Target: zinc-dependent peptidase from bacteria, possibly one domain of the full protein: MNWFRRWRRTRILARHNIAQAAFDATVAALPILHGLTPEDLHRLREQASLLIHRKAFSAAGGAEVDEAMQRVIAVQACLLTLNLDEDSYDGWSEIILYPEEFLREREEMDEAGVVHHTRDILAGESWHGGPLVLSLADVEASGQADGFNVVLHEFAHKLDMLNGDANGYPPLHRGMDAATWARDFGTAYEDLCARVDAGEDTPIDPYATHDPGEFFAVLTEAFFEIPHVVHAEYPAVYAQLRLFYRQHPLARLEAAHA
Starting binder, 84 residues: MSEELERIAKELRKALKEDYKRFYKAAFKFAKFVERNKKDFELSREAFRLYLEFLEAATPEKKRFLRRIERHFRETLYFLERLR

Co-folded model of the target and the binder:
């Protein structure tokens, strides 16, 4: 069993590994990845290569997603799982990319027959754990260490859903305390909600107050994009995210800028 | 179009021309409405048309916030992607 998975992994990487030069260029273009050790970069490249092999990327209108875009998505998604289980993204298989122009053109089509079939699908449970959908423009804006990252956001939801729902309670590691997680995240969530309701400017994106699942996803974005803000605003949340992701991006990015 | 959606849309159209703080309050009401009504396909489709209007009219900073709402239209987006 374990030897078969290791053999299959090696076979995939022998044939489908991201070329080193392409990987290095991708990492160089994404400030949130700076400061990773050579060992971490080696693991990141392997994990990203496996993700690209295991997921079906499609663009709207049947257009193909180019390899550079796949690399940009995969290395960021695998930053989340760098120190987690390699099967953390199992159970779903499709990543859909689309431009805004395509959506406008399609919305103008009005086909009543298709509406009936779509209603049956949308009302059913077939969408639970469904495809991951990304805007091309938002992917291009991600990873610049400015607080916005649609890739981290959507893949964080996939981690959160491993316990059944995207509710801000991903499956915690052995040795983590669920009550401490619930208190630290719950206190920070209520505090942010109160500040936003009062009209305060918050360096954490106020979209985090939409619900606890979105709070986890936005805080994951901020943890990797602007970790100093999370540490300053909600140090208990930073500590829980450090335990969960088994990473310390504040220290990494500070060292990279030194 | 429902009275609530009409009122929310009116507020957001106005807020698109205001500071970011007032904008995101109106956009947040719209996001909550969309999430609560996501199983009503006709209402979600009407809201999606308004979302496209708001996205087109928004400045770059406001567009970033509006794009977070896009995830609440996943079922509508899936339908539109399959209309080939």
């Amino acid at each position: 069993m374990n030897w078969f998975r290791r053999w299959r992994r090696t076979r995939i990487l022998a044939r489908h590994n991201i070329a080193q030069a392409a990987f290095d260029a991708t990492v160089a273009a994404l400030p949130i990845l700076h400061g990773l050790t050579p060992e971490d970069l080696h693991r990141l490249r392997e994990q990203a290569s496996l993700l690209i092999h295991r997921k079906a990327f499609s663009a709207a209108g049947g257009a193909e997603v180019d390899e550079a875009m796949q690399r940009v998505i995969a290395v960021q998604a695998c930053l989340l799982t760098l120190n987690l289980d390699e099967d953390s993204y199992d159970g779903w298989s499709e990543i859909i990319l689309y431009p805004e122009e395509f959506l406008r053109e399609r919305e103008e089509m009005d086909e009543a027959g298709v509406v009936h079939h779509t209603r049956d699908i949308l009302a059913g449970e077939s969408w639970h754990g469904g495809p991951l959908v990304l805007s091309l423009a938002d992917v291009e804006a991600s990873g610049q260490a400015d607080g916005f990252n649609v890739v981290l956001h959507e893949f964080a939801h996939k981690l959160d859903m491993l316990n059944g729902d995207a509710n801000g309670y991903p499956p915690l590691h052995r040795g983590m305390d669920a009550a401490t997680w619930a208190r630290d995240f719950g206190t920070a969530y209520e505090d942010l909600c109160a500040r936003v309701d009062a009209g305060e400017d918050t360096p954490i994106d106020p979209y985090a107050t939409h619900d606890p699942g979105e709070f986890f996803a936005v805080l994951t974005e901020a943890f990797f994009e602007i970790p100093h803000v999370v540490h300053a605003e909600y140090p208990a949340v930073y500590a829980q995210l450090r335990l969960f992701y088994r990473q310390h991006p504040l220290a990494r990015l500070e060292a990279a800028h030194a | 179009m429902s009275e609530e959606l009409e009122r929310i849309a009116k507020e957001l159209r106005k807020a698109l021309k205001e500071d970011y703080k007032r904008f995101y309050k109106a956009a947040f009401k719209f996001a909550k409405f969309v999430e609560r009504n996501k199983k009503d396909f006709e209402l979600s489709r009407e809201a999606f048309r308004l979302y496209l209007e708001f996205l087109e009219a928004a400045t770059p900073e406001k567009k970033r916030f509006l794009r977070r709402i896009e995830r609440h239209f996943r079922e509508t987006l899936y339908f539109l992607e399959r209309l080939r």

Everything below, structures and outcomes alike, was computed rather than measured: each verdict is a prediction model's judgement of the interface, not an assay result.

## R to K at position 67

After R to K at position 67, in helix 4 of the binder, the prediction showed a large gain in affinity over the starting design. R67 had formed salt bridges with the target's E100 and D138; K67 made only slight contact with L103, S135 and D138. The local contacts therefore don't explain the gain. Elsewhere the binder's Y78 newly packed against I96 and its L83 against M109, which may have contributed. K67 was carried forward in the current lead.

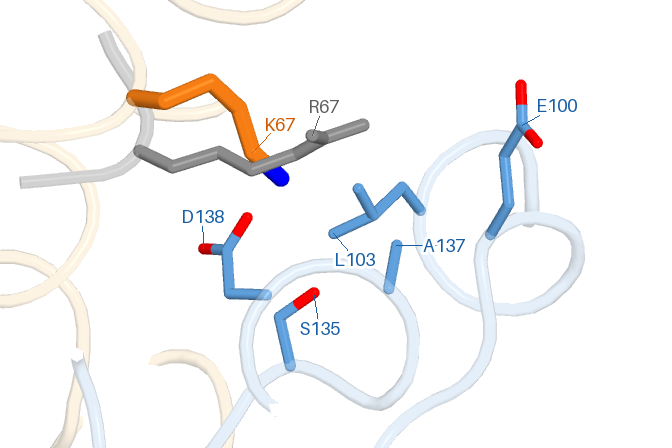
R to K at position 67, with the old side chain in gray, the new one in orange and the target's E100, L103, S135, A137 and D138 in blue. Throughout, dashed lines are the polar contacts of just the one model drawn; some don't hold up in repeat predictions, and the text doesn't count them.

## R to Y at 68, R to T at 74, E to M at 81

These three helix 4 replacements, applied together, were predicted to yield a much looser binder of the target. R68 had paired with D205 and E221 through salt bridges. Y68 packed against both and hydrogen-bonded to E221, but carried no charge. T74 still packed against V133, and M81 reached I96, Y98 and F102 as well as A60. Losing a positive charge beside two acids probably hurt, though the three edits were not separated. The lead stayed as it was.

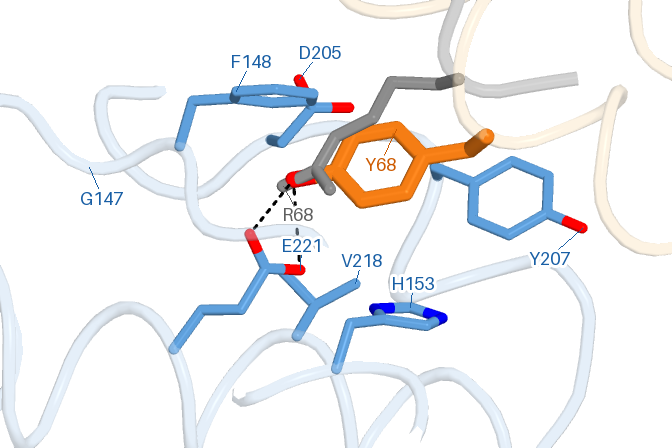
R to Y at position 68, near the target's G147, F148, H153, D205, Y207, V218 and E221.

## H to F at position 72

So, the H to F variant at position 72 versus the current lead: the variant was predicted to bind far weaker. H72, in helix 4, had hydrogen-bonded to the target's Y207 and packed against H210. F72 packed against both but lost the hydrogen bond, which a phenylalanine side chain cannot make. That loss is a likely reason, since this was the only replacement. H72 was kept.

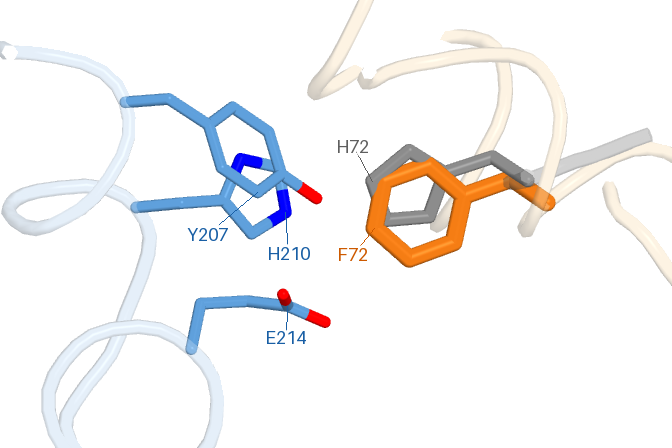
H to F at position 72, beside the target's Y207, H210 and E214.

## K to G at position 39

The binder bearing G in place of K at position 39, in a loop, was predicted to stick to the target worse than the current lead. K39 had only grazed the target's L122, and G39, with no side chain, held no steady contact. So slight a touch hardly accounts for the loss. The binder's L83 also lost its packing against M109 and V114, and its I69 lost Y207. K39 was kept.

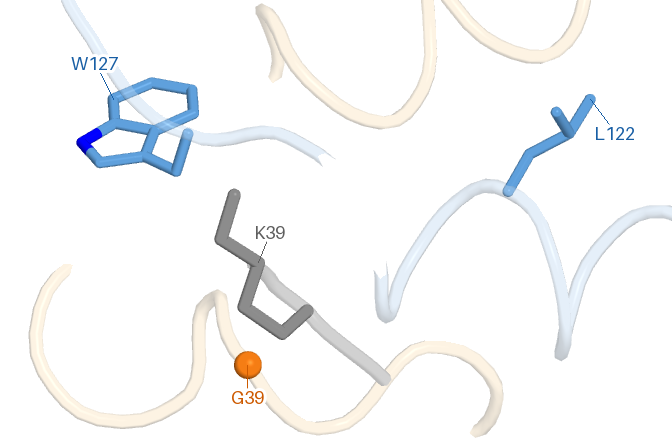
K to G at position 39, near the target's L122 and W127.

## E to D at 56, L to I at 77, E to I at 81

In the variant with these three replacements, the binder's predicted hold on the target was stronger. E56, in helix 3, had no steady partner, whereas D56 formed a salt bridge with R104. In helix 4, I77 kept the packing of L77 against Y98 and L103, while I81 extended the contact of E81 with A60 to I96, Y98 and F102. Swapping a charge for a greasy side chain plausibly suits that largely nonpolar patch, but the trial cannot say which edit mattered. All three joined the lead.

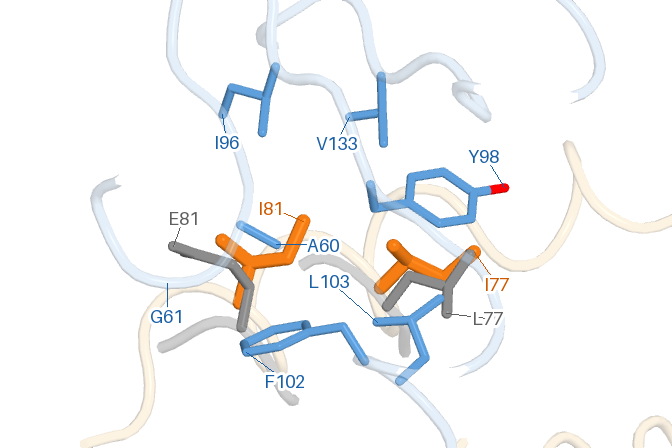
L to I at position 77 and E to I at position 81, around the target's A60, G61, I96, Y98, F102, L103 and V133.

## E to N at 42, L to A at 55, R to Q at 84

Quick pass on this trio: it seemed binding-neutral in the prediction. In helix 3, E42 had packed against the target's V115, while N42 only brushed R119. L55 had lightly touched E100 and R104, and the smaller A55 touched nothing steadily. In the final loop, Q84 grazed R106 just as R84 had. These side chains apparently contributed little, although opposing effects could have cancelled. None was carried forward.

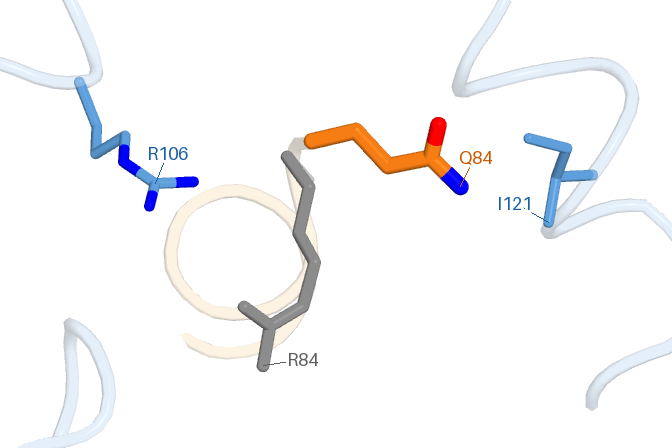
R to Q at position 84, near the target's R106 and I121.

## I to W at position 69

After I to W at position 69, in helix 4, the prediction showed a loss in affinity relative to the current lead. Both side chains packed against the target's Y207, so the aromatic swap brought no new partner there. Meanwhile the binder's F28 lost its packing against Y207, and K32 lost H210. The bulk of tryptophan may have disturbed these neighboring contacts. I69 was kept.

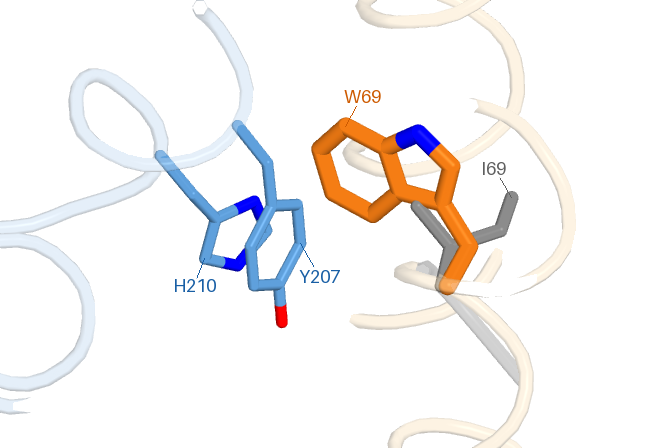
I to W at position 69, beside the target's Y207 and H210.

## L to H at position 80

L to H at position 80, in helix 4, was predicted to yield a binder of the target equivalent to the current lead. L80 had hydrogen-bonded to R106 through its backbone. H80 instead packed against F102 and E107 and hydrogen-bonded to E107. At the same time, the binder's R49 lost its salt bridge with E107, so one polar contact may simply have replaced another. L80 was kept.

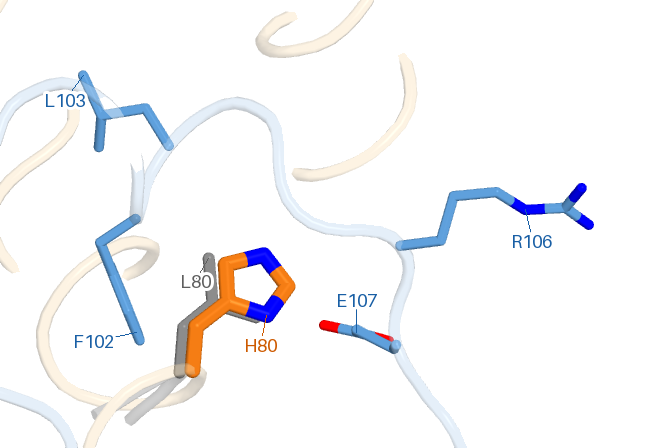
L to H at position 80, near the target's F102, L103, R106 and E107.

## R to K at 49, L to H at 55, H to R at 72

So, this triple variant versus the current lead: they were predicted to bind about the same. In helix 3, R49 had formed salt bridges with E107 and E111, which K49 only grazed, and H55 still lightly touched R104. In helix 4, R72 kept the hydrogen bond to Y207, added one to H210 and formed a salt bridge with E214. Gains at 72 may have offset losses at 49, but the trial does not separate them. The lead was unchanged.

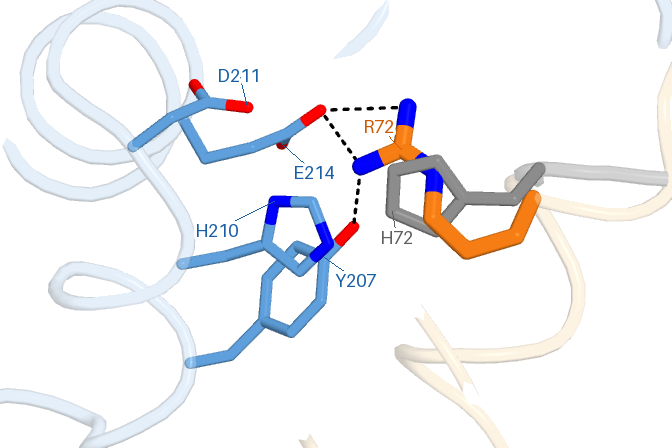
H to R at position 72, near the target's Y207, H210, D211 and E214.

## F to L at 28, D to I at 56, L to K at 80

The binder bearing these three replacements was predicted to stick to the target far worse than the current lead. F28, in helix 2, had packed against Y207, T209 and H210; D56 had paired with R104; and L80 had hydrogen-bonded to R106 through its backbone. The model could not place this variant reliably on the target, so there are no new contacts to compare, and no single edit can be blamed. All three were dropped.

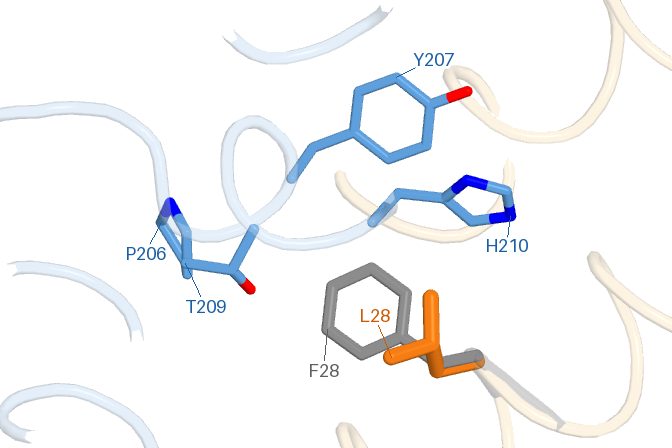
F to L at position 28, laid onto the earlier design's pose beside the target's P206, Y207, T209 and H210.

## K to P at 21, K to D at 32, R to E at 84

In the variant with these replacements, the binder's predicted hold on the target was stronger. In helix 2, K21 had hydrogen-bonded to the backbone of D197; P21 gave that up but packed against D197 and G199. K32 had hydrogen-bonded to the backbone of H210, and D32 still hydrogen-bonded to that residue. E84 lost the slight contact of R84 with R106. The binder's R71 also gained a hydrogen bond to H157, which may have helped, but the contacts do not single out a cause. All three joined the lead.

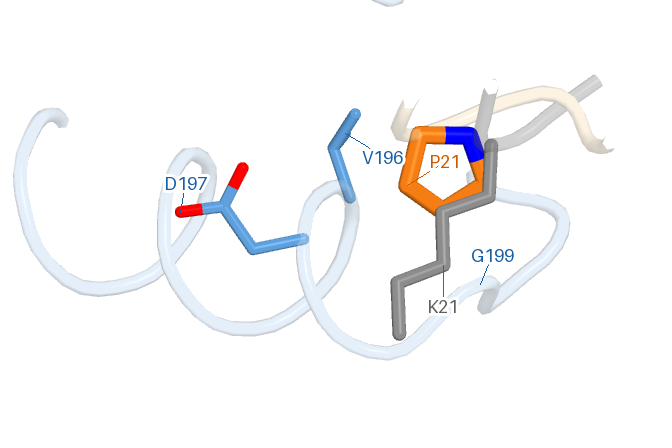
K to P at position 21, near the target's V196, D197 and G199.

## D to E at position 56

Quick pass on D to E at position 56, in helix 3: it seemed binding-neutral in the prediction. D56 had formed a salt bridge with the target's R104. E56 carries the same charge on a longer side chain but found no steady partner. The salt bridge therefore probably counted for little by itself. D56 was kept.

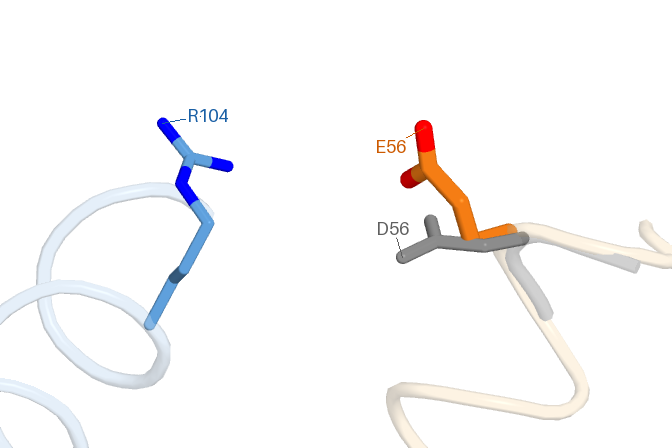
D to E at position 56, facing the target's R104.

## A to P at 31, K to R at 39, R to M at 45

After these three replacements, the prediction showed a loss in affinity relative to the current lead. P31, in helix 2, packed against H210, which A31 had only grazed. R39, in the loop, lightly touched G124 and E125 instead of L122. In helix 3, R45 had formed a salt bridge with E107, while M45 had no steady contact. Losing the positive charge near E107 is a plausible cause, though the other edits may share it. None was carried forward.

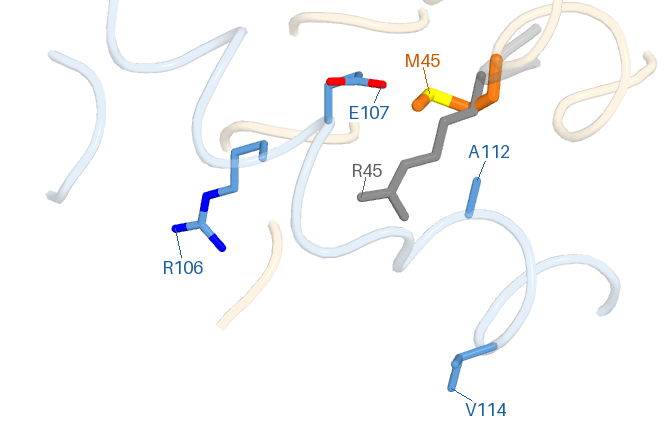
R to M at position 45, near the target's R106, E107, A112 and V114.

## L to N at 52, E to D at 75, I to T at 81

These replacements together were predicted to yield a binder of the target equivalent to the current lead. N52, in helix 3, traded packing against R104 and E107 for a hydrogen bond to E107. In helix 4, D75 lost the hydrogen bond and packing that E75 had made with W127, and T81 packed against A60 and I96 but no longer Y98 or F102. New contacts elsewhere, including a salt bridge between the binder's K25 and D197, may have compensated. The lead stood.

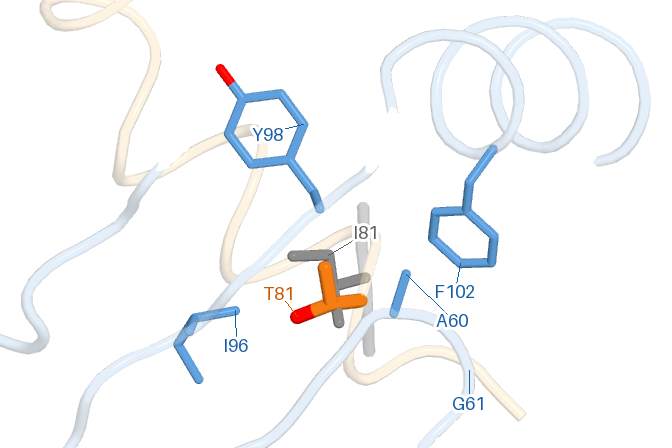
I to T at position 81, among the target's A60, G61, I96, Y98 and F102.

## F to M at 41, I to S at 69, I to S at 81

So, this triple variant versus the current lead: it was predicted to bind weaker. F41, in helix 3, had packed against L122, and M41 lost that contact. In helix 4, S69 still packed against Y207, while S81 kept A60 but lost Y98 and F102, gaining a backbone hydrogen bond to G61. Three nonpolar side chains became smaller or less greasy, which probably cost packing, but their shares are unknown. The lead was retained.

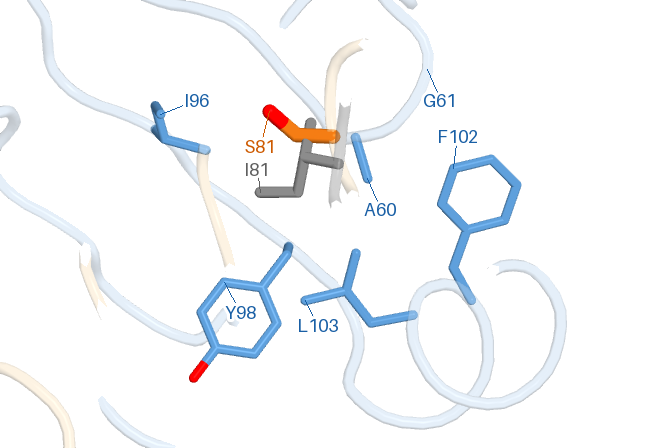
I to S at position 81, near the target's A60, G61, I96, Y98, F102 and L103.

## The final design

The last lead was the best overall, predicted to bind far better than the starting design. It carries P21, D32, D56, K67, I77, I81 and E84.

Final binder: MSEELERIAKELRKALKEDYPRFYKAAFKFADFVERNKKDFELSREAFRLYLEFLDAATPEKKRFLKRIERHFRETIYFLIRLE

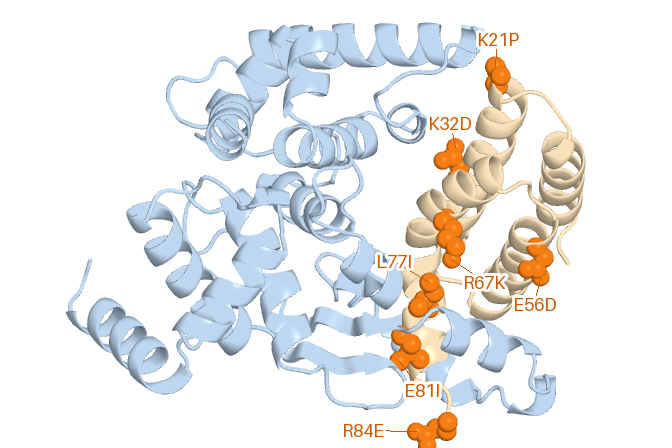
The whole final complex, with the target in pale blue, the binder in pale orange and the side chains changed from the start as orange spheres.

## What this target wants from a binder

The predictions favor a charged and polar center in helix 4. R68 faces D205 and E221, and R71 faces E154 and E214, so positive charge suits both places, although R68 was tested only alongside other edits and R71 never was. Position 72 needs a side chain that can hydrogen-bond to Y207: phenylalanine alone did badly, while arginine was tolerated in a combination. At 67, lysine was preferred to arginine for reasons the contacts leave open.

Around this center, nonpolar packing matters. I69 suits Y207 better than tryptophan does. I77 and I81 fit the patch around Y98, though threonine at 81 was tolerated in one combination. F28 and F41 are best left aromatic, a cautious reading, since both were changed only in groups.

In helix 3, R45 and R49 complement the acidic E107. Removing the charge at 45 coincided with a loss, while lysine at 49 was tolerated among other edits. Position 56 is forgiving between aspartate and glutamate, and 55 also looks permissive. Proline at 21 and aspartate at 32 came in with a gain, but their separate worth is unknown.

The predictions advise against glycine at 39, extra bulk at 69, and giving up hydrogen bonding at 72.